A nanobody against a Eubacterium carrier domain, mutation by mutation

The target is a carrier domain-containing protein from Eubacterium sp. AF36-5BH, possibly just one domain of it. The site is largely helical, a hydrophobic patch bordered by charged side chains.

Target sequence: MRRENAVDIKEGVIECIETIISEIVSGIVVDENTLISREIGIDSLGIVSLVLELEDKFEIDLDDYLADIRSCKDVKTLIEVVTKAKNS

Starting nanobody: EVQLQASGGGLVQPGGSLRLSCAASGITSSIVATSWYRQAPGKQREVVATIIPSGFTGYQDSVEGRFTISRDMAKNTVYLQMNSLKPEDTAVYFCNAVVGRGIRTSYWGQGTQVTVSS

Numbering runs sequentially along each chain, with no antibody scheme. Structures and outcomes alike are computed, so each effect on binding reflects a model's judgement and not a measurement.

At the start, the binder's CDR2 residue Phe56 lies against target Ile47, Val48, Val51, Leu66 and Arg70. Binder Val32 and Ile52 meet target Leu52, Thr50 meets target Val48, and framework Val47 meets target Leu45. The backbones of binder Thr57 and Tyr59 hydrogen bond to target Arg70 and Ser44, respectively. Binder Asp61 forms a salt bridge with target Arg38, close to the like charge of target Asp43.

Each variant carries binder mutations made on the best design so far, the incumbent, and is compared with it.

Ala33Ser with Phe56Met ranks about the same, so the starting design stays. Position 33, in CDR1, only grazes target Leu52 either way. Methionine keeps the ring's contacts except target Ile47, and binder Arg104 gains contact with target Asp56. A flexible hydrophobic chain can apparently do much of the ring's job.

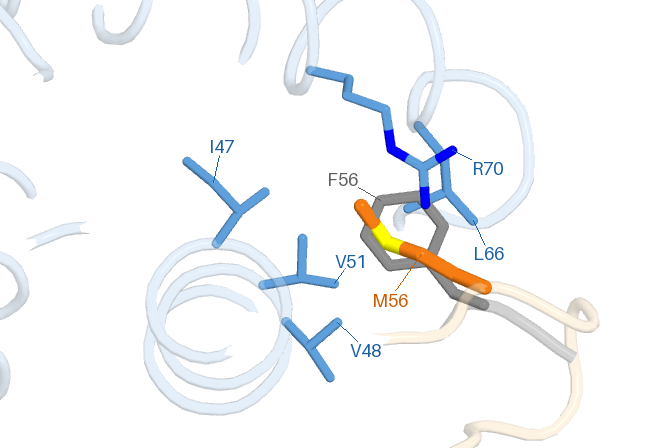
Phe56Met beside target Ile47, Val48, Val51, Leu66 and Arg70, with the old side chain gray, the new one orange and the target's residues blue. In every panel, a dashed line is a polar contact in that particular model; the description keeps to bonds found in a majority of the models.

Gly58Ala with Tyr59Leu ranks far worse, and the model cannot place the binder reliably. Gly58 had skimmed target Ser44, Leu45 and Val48, next to Tyr59's backbone bond. Even a methyl group may crowd that spot, though the lost tyrosine could also matter.

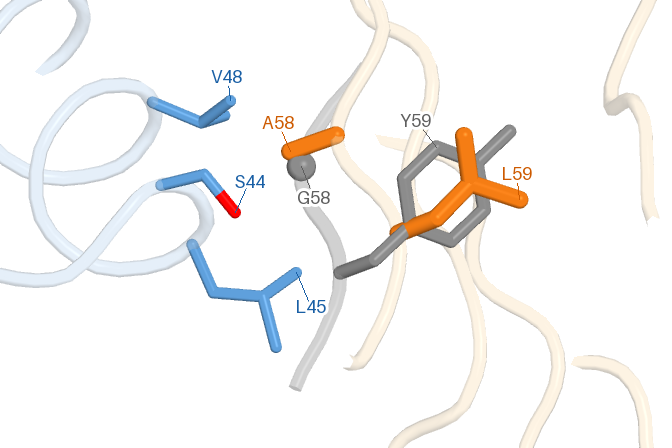
Gly58Ala and Tyr59Leu near target Ser44, Leu45 and Val48.

Thr57Met, Gly58Asp and Gly102Lys together are predicted to weaken binding greatly, leaving the pose uncertain. Thr57 had bonded to target Arg70, and Gly102, in CDR3, had brushed target Asp56. One suspect is Asp58, which would bring both bulk and charge to a mostly hydrophobic surface.

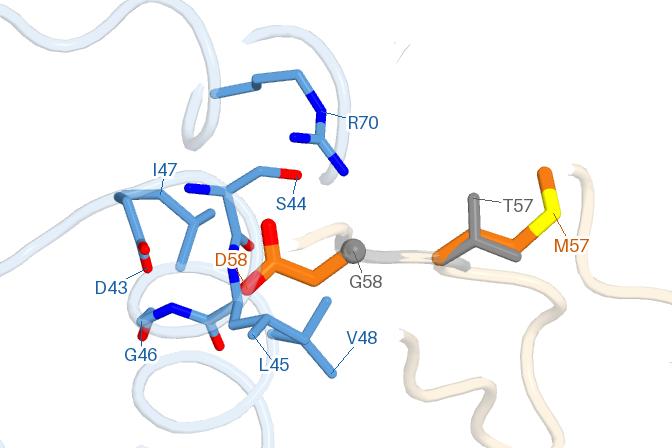
Gly58Asp and Thr57Met, laid onto the earlier pose, near target Ser44, Leu45, Val48 and Arg70.

With Gly58Tyr and Arg104Lys, computed binding goes down steeply and no dependable pose emerges. Lysine preserves the charge of Arg104, which only lightly touched target Leu52 and Asp56. The likelier problem is a large ring where glycine lay close to the target helix.

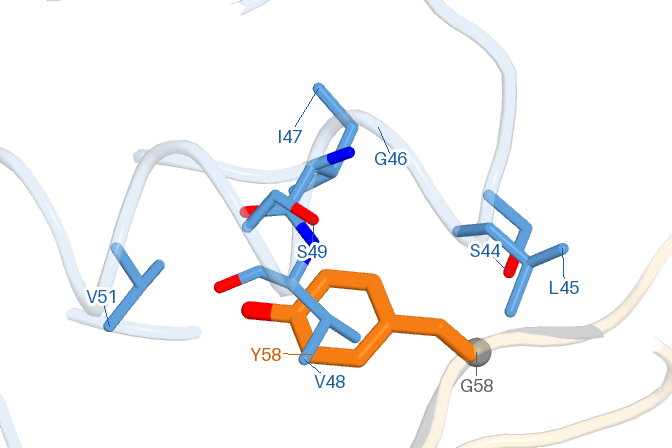
Gly58Tyr, laid onto the earlier pose, near target Ser44, Leu45, Ile47 and Val48.

Under Val32Thr, Gly58Leu and Gly102Val, the modelled interface deteriorates badly. Thr32 still meets target Leu52, and Val102 has no lasting partner. Leu58 reaches target Ser44, Ile47 and Arg70, but the pose shifts. Binder Ile52 trades target Leu52 for Val48, Phe56 trades target Ile47 for Ala67, and Val47 leaves target Leu45. The leucine seems to find room by displacing the binder.

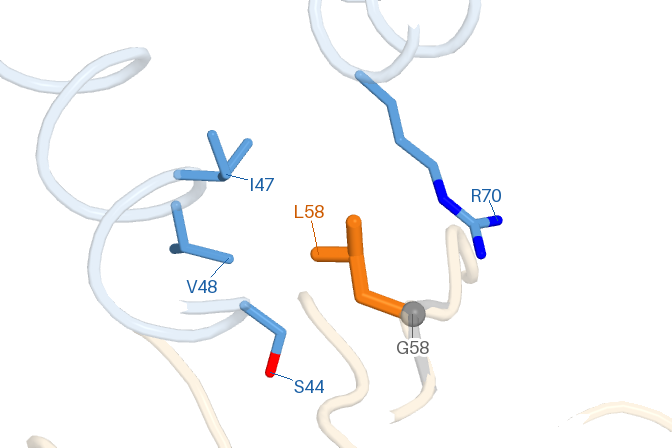
Gly58Leu near target Ser44, Ile47, Val48 and Arg70, with the old binder laid onto the new pose.

The combination of Ala33Lys, Pro53Lys and Thr57Ala ranks better and becomes the incumbent. Lys33 rests against target Leu52, which alanine hardly reached, and binder Arg104 gains a salt bridge with target Asp56. Ala57 keeps the bond to target Arg70, which uses only its backbone. Lys53, like the proline, has no consistent contact here. Added positive charge may suit the site's acidic edge, but no mutation can be credited alone.

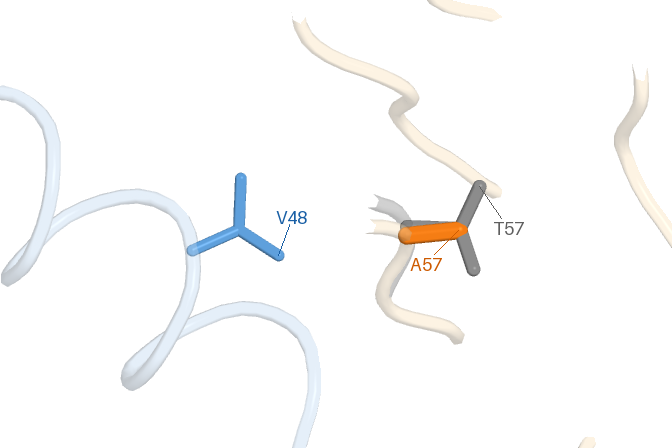
Thr57Ala beside target Val48.

Ser54Pro with Val99Ala leaves computed binding essentially unchanged and is not kept. Position 54 loses its faint touch on target Asp63 and Leu66, while position 99 holds no contact before or after. Binder Ile52 adds target Val48 and Val51, Lys53 pairs with target Glu55, and Asp61 loses its packing against target Arg38. New contacts do not guarantee a better ranking.

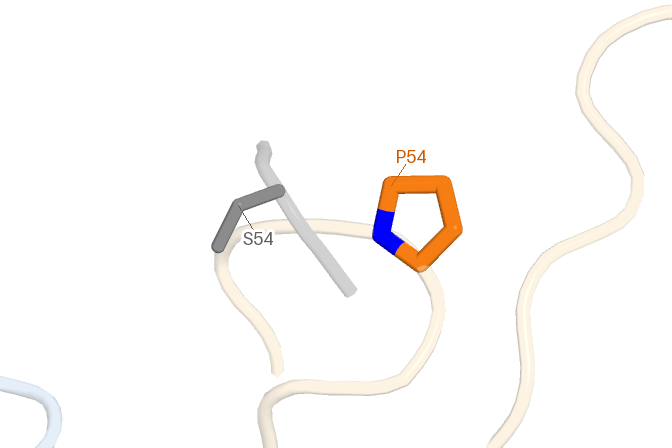
Ser54Pro, with the old binder laid onto the new pose and no target residue close enough to draw.

Phe56Tyr and Tyr59Pro are predicted to weaken binding severely, with no trustworthy pose. Tyrosine adds a hydroxyl to the ring that sat among hydrophobic target side chains. Proline restricts the backbone and removes its amide hydrogen where Tyr59 bonded to target Ser44. Either could be responsible.

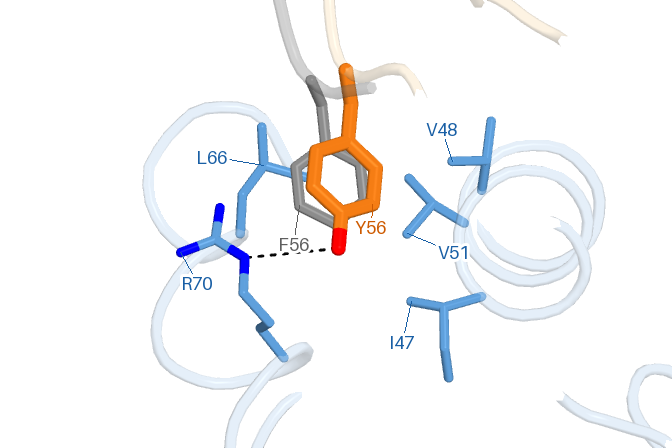
Phe56Tyr among target Ile47, Val48, Val51, Leu66 and Arg70.

Gly58Ala paired with Arg104Ser ranks far worse. Ala58 presses on target Ser44 and Leu45, while binder Phe56 loses target Ile47 and Val51, and Ala57 loses its bond to target Arg70. The methyl plausibly props CDR2 away from the surface. Ser104 also gives up the salt bridge to target Asp56, although binder Arg101 finds one with target Asp61.

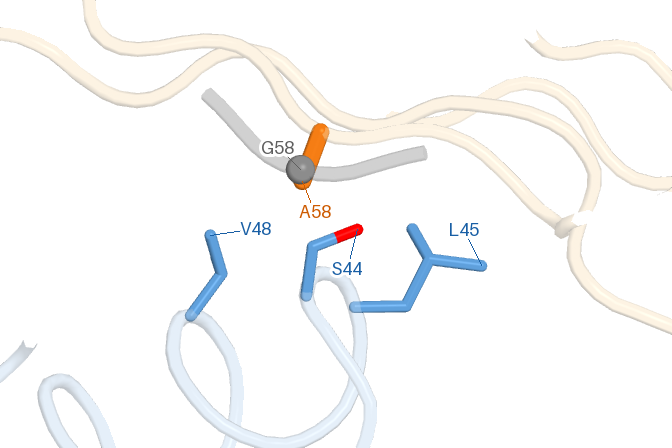
Gly58Ala beside target Ser44, Leu45 and Val48.

With Val32Tyr, Ile52Val and Tyr59Arg, the modelled interface holds roughly level, and the incumbent stays. Tyr32 and Val52 both retain target Leu52, and Tyr32 adds a hydrogen bond to target Asp56. Binder Glu64 loses a salt bridge with target Arg38. Arg59 preserves the backbone bond to target Ser44, suggesting that the tyrosine ring is dispensable.

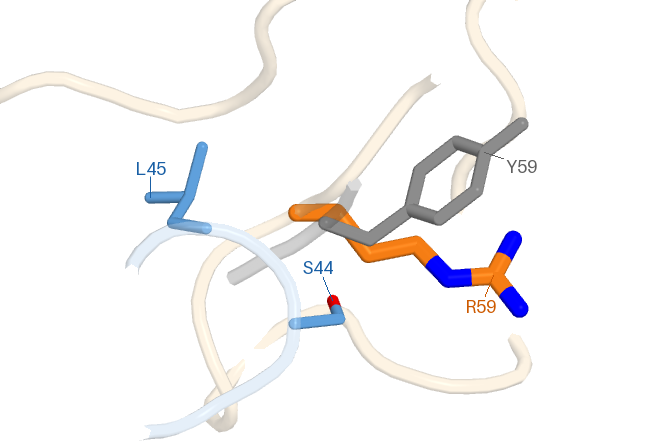
Tyr59Arg near target Ser44 and Leu45.

Phe56Ile with Ala57Pro sends computed binding sharply down, and the binder's placement becomes unreliable. Branched isoleucine may cover the hydrophobic patch less well than the ring, while proline may distort the backbone that bonded to target Arg70. Their effects cannot be separated.

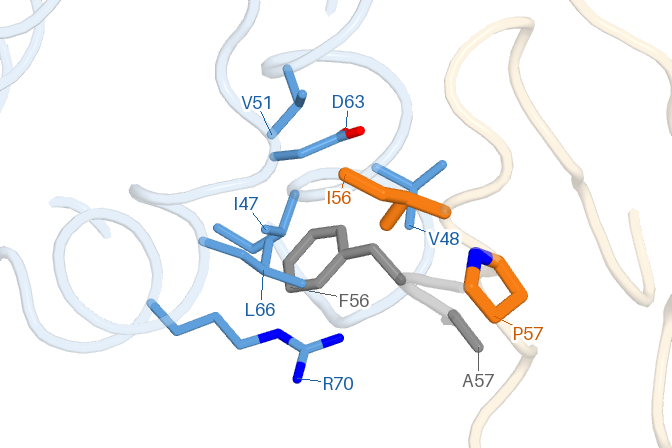
Phe56Ile and Ala57Pro near target Ile47, Val48, Val51, Leu66 and Arg70.

Gly55Ser and Val98Glu are predicted to strengthen binding, and both join the incumbent. Neither position engages the target steadily, before or after, so direct contacts do not explain the gain. Elsewhere, binder Thr50 picks up target Leu45, and Ile52 extends to target Val48 and Val51. An indirect effect on loop shape is possible.

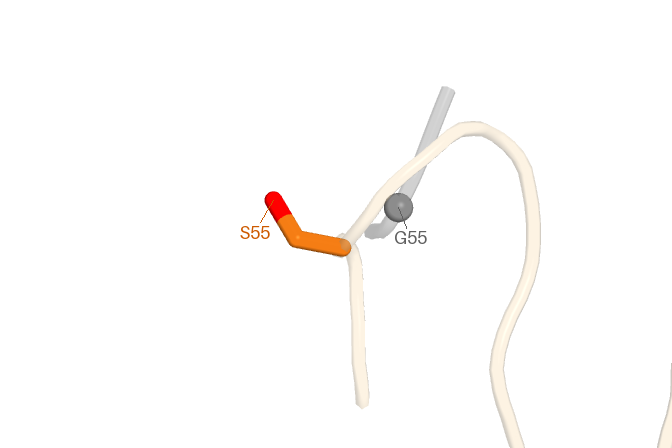
Gly55Ser, with no target residue close enough to draw.

Ile52Leu with Phe56Leu ranks worse. Binder Leu52 keeps isoleucine's partners, but Leu56 misses target Ile47. Binder Thr50 loses target Leu45, and Lys53 loses the incumbent's salt bridge to target Glu55 and its packing against target Asp63. Methionine also missed Ile47 without a drop, so a broader change in the loop's fit seems the likelier cause.

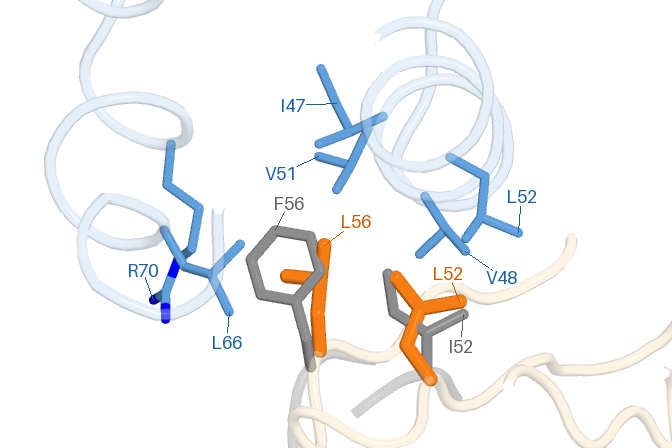
Phe56Leu and Ile52Leu near target Ile47, Val48, Val51, Leu52, Leu66 and Arg70.

The modelled interface deteriorates with Lys53Ser and Val99Ala. In the incumbent, Lys53 forms salt bridges with target Glu55 and Asp63 and lies along target Leu66. Short, neutral serine only brushes Asp63 and Leu66, and binder Arg101 also loses its bridge to target Asp56. Val99Ala makes no steady contact and appeared earlier in a neutral variant, which points to the missing lysine.

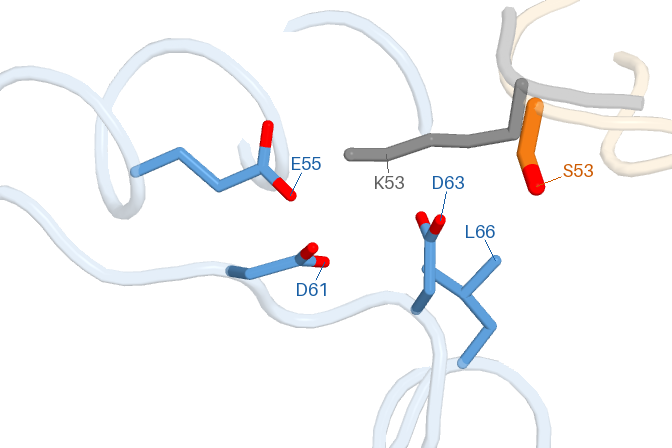
Lys53Ser near target Glu55, Asp61, Asp63 and Leu66.

Computed binding goes down with Ile52Leu and Arg104Leu. Binder Leu52 no longer reaches target Val51, and Leu104 abandons arginine's contact with target Leu52 and salt bridge to target Asp56. Binder Lys33, Thr50 and Lys53 lose target Leu52, Leu45 and Glu55, respectively. The latter two losses accompanied Ile52Leu before, hinting that isoleucine's shape helps seat CDR2.

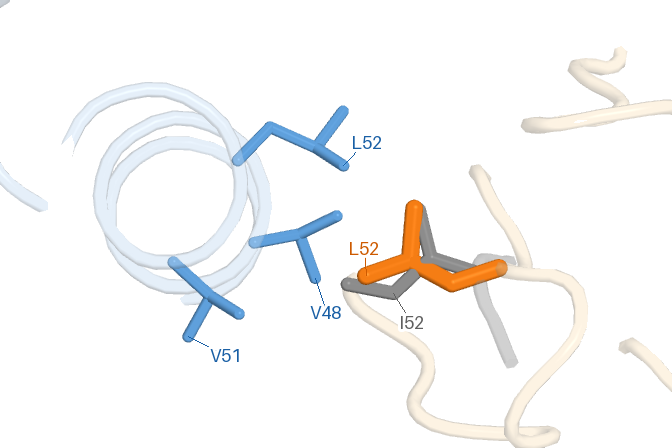
Ile52Leu beside target Val48, Val51 and Leu52.

Phe56Pro with Tyr59Pro ranks far worse and yields no credible pose. The aromatic ring that spanned the hydrophobic patch is gone, and prolines probably strain the segment whose backbone bonded to target Arg70 and Ser44.

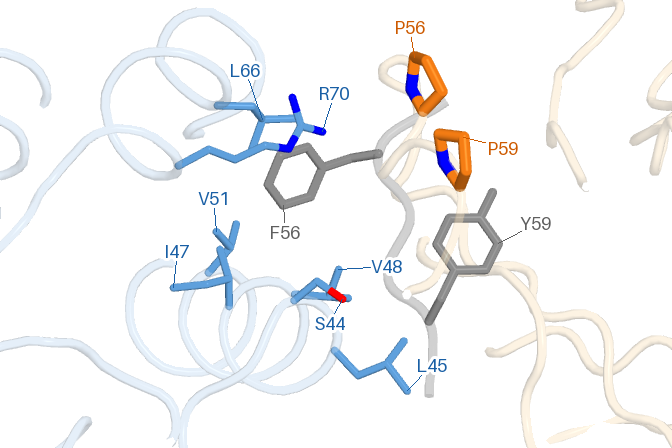
Phe56Pro and Tyr59Pro near target Ser44, Ile47, Val48, Val51, Leu66 and Arg70.

Thr50Phe, Phe56Met and Gly58Val are predicted to weaken binding drastically, and the model settles on no clear placement. Thr50 and Gly58 both faced target Leu45 and Val48. Since Met56 was tolerated earlier, added bulk at those positions is the more plausible cause.

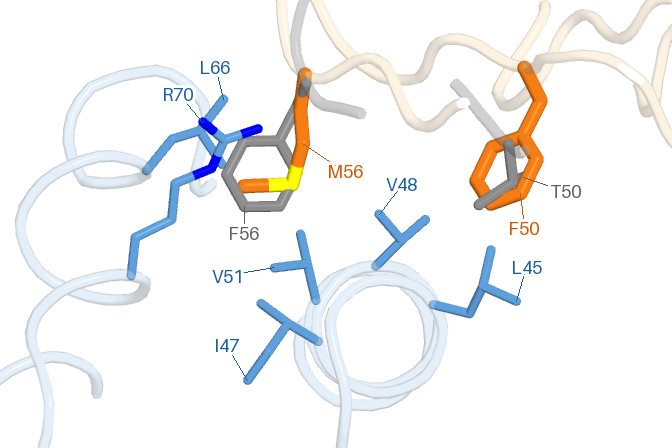
Phe56Met and Thr50Phe near target Leu45, Ile47, Val48, Val51, Leu66 and Arg70.

The best design overall carries Ala33Lys, Pro53Lys, Gly55Ser, Thr57Ala and Val98Glu. It ranks far better than the start, and its interface is predicted with confidence.

Final nanobody: EVQLQASGGGLVQPGGSLRLSCAASGITSSIVKTSWYRQAPGKQREVVATIIKSSFAGYQDSVEGRFTISRDMAKNTVYLQMNSLKPEDTAVYFCNAEVGRGIRTSYWGQGTQVTVSS

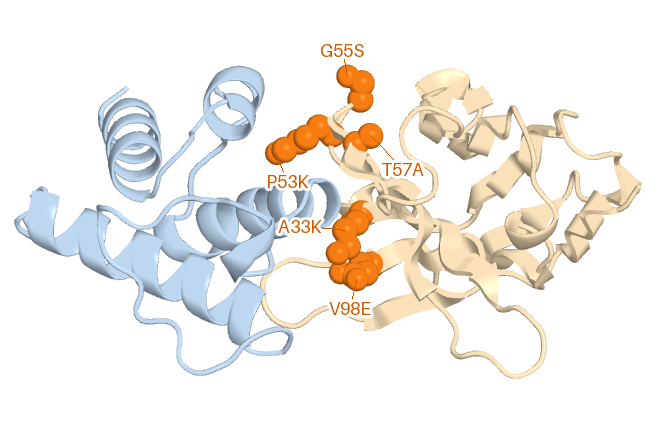
The final complex, with the target pale blue, the binder pale orange and side chains that differ from the start as orange spheres.

For this target, the predictions favor a close-fitting CDR2 over the hydrophobic patch. That means phenylalanine at binder position 56, isoleucine at 52 and a compact threonine at 50, with Val47 and Lys33 covering target Leu45 and Leu52, respectively. Methionine at 56 and valine at 52 each appear in a variant that holds level. Positions 57 and 59 contribute backbone bonds to target Arg70 and Ser44 and accept some side-chain change.

Around the patch, the predictions favor complementary charge: binder Lys53 toward target Glu55 and Asp63, binder Arg101 and Arg104 toward target Asp56, and binder Asp61 and Glu64 toward target Arg38. They argue against removing the charge at 53 or 104, against leucine at 52, and against proline at 56, 57 or 59. Most consistently, they favor glycine at 58. Its replacements always come with other mutations, but every variant that puts a side chain there ranks far worse.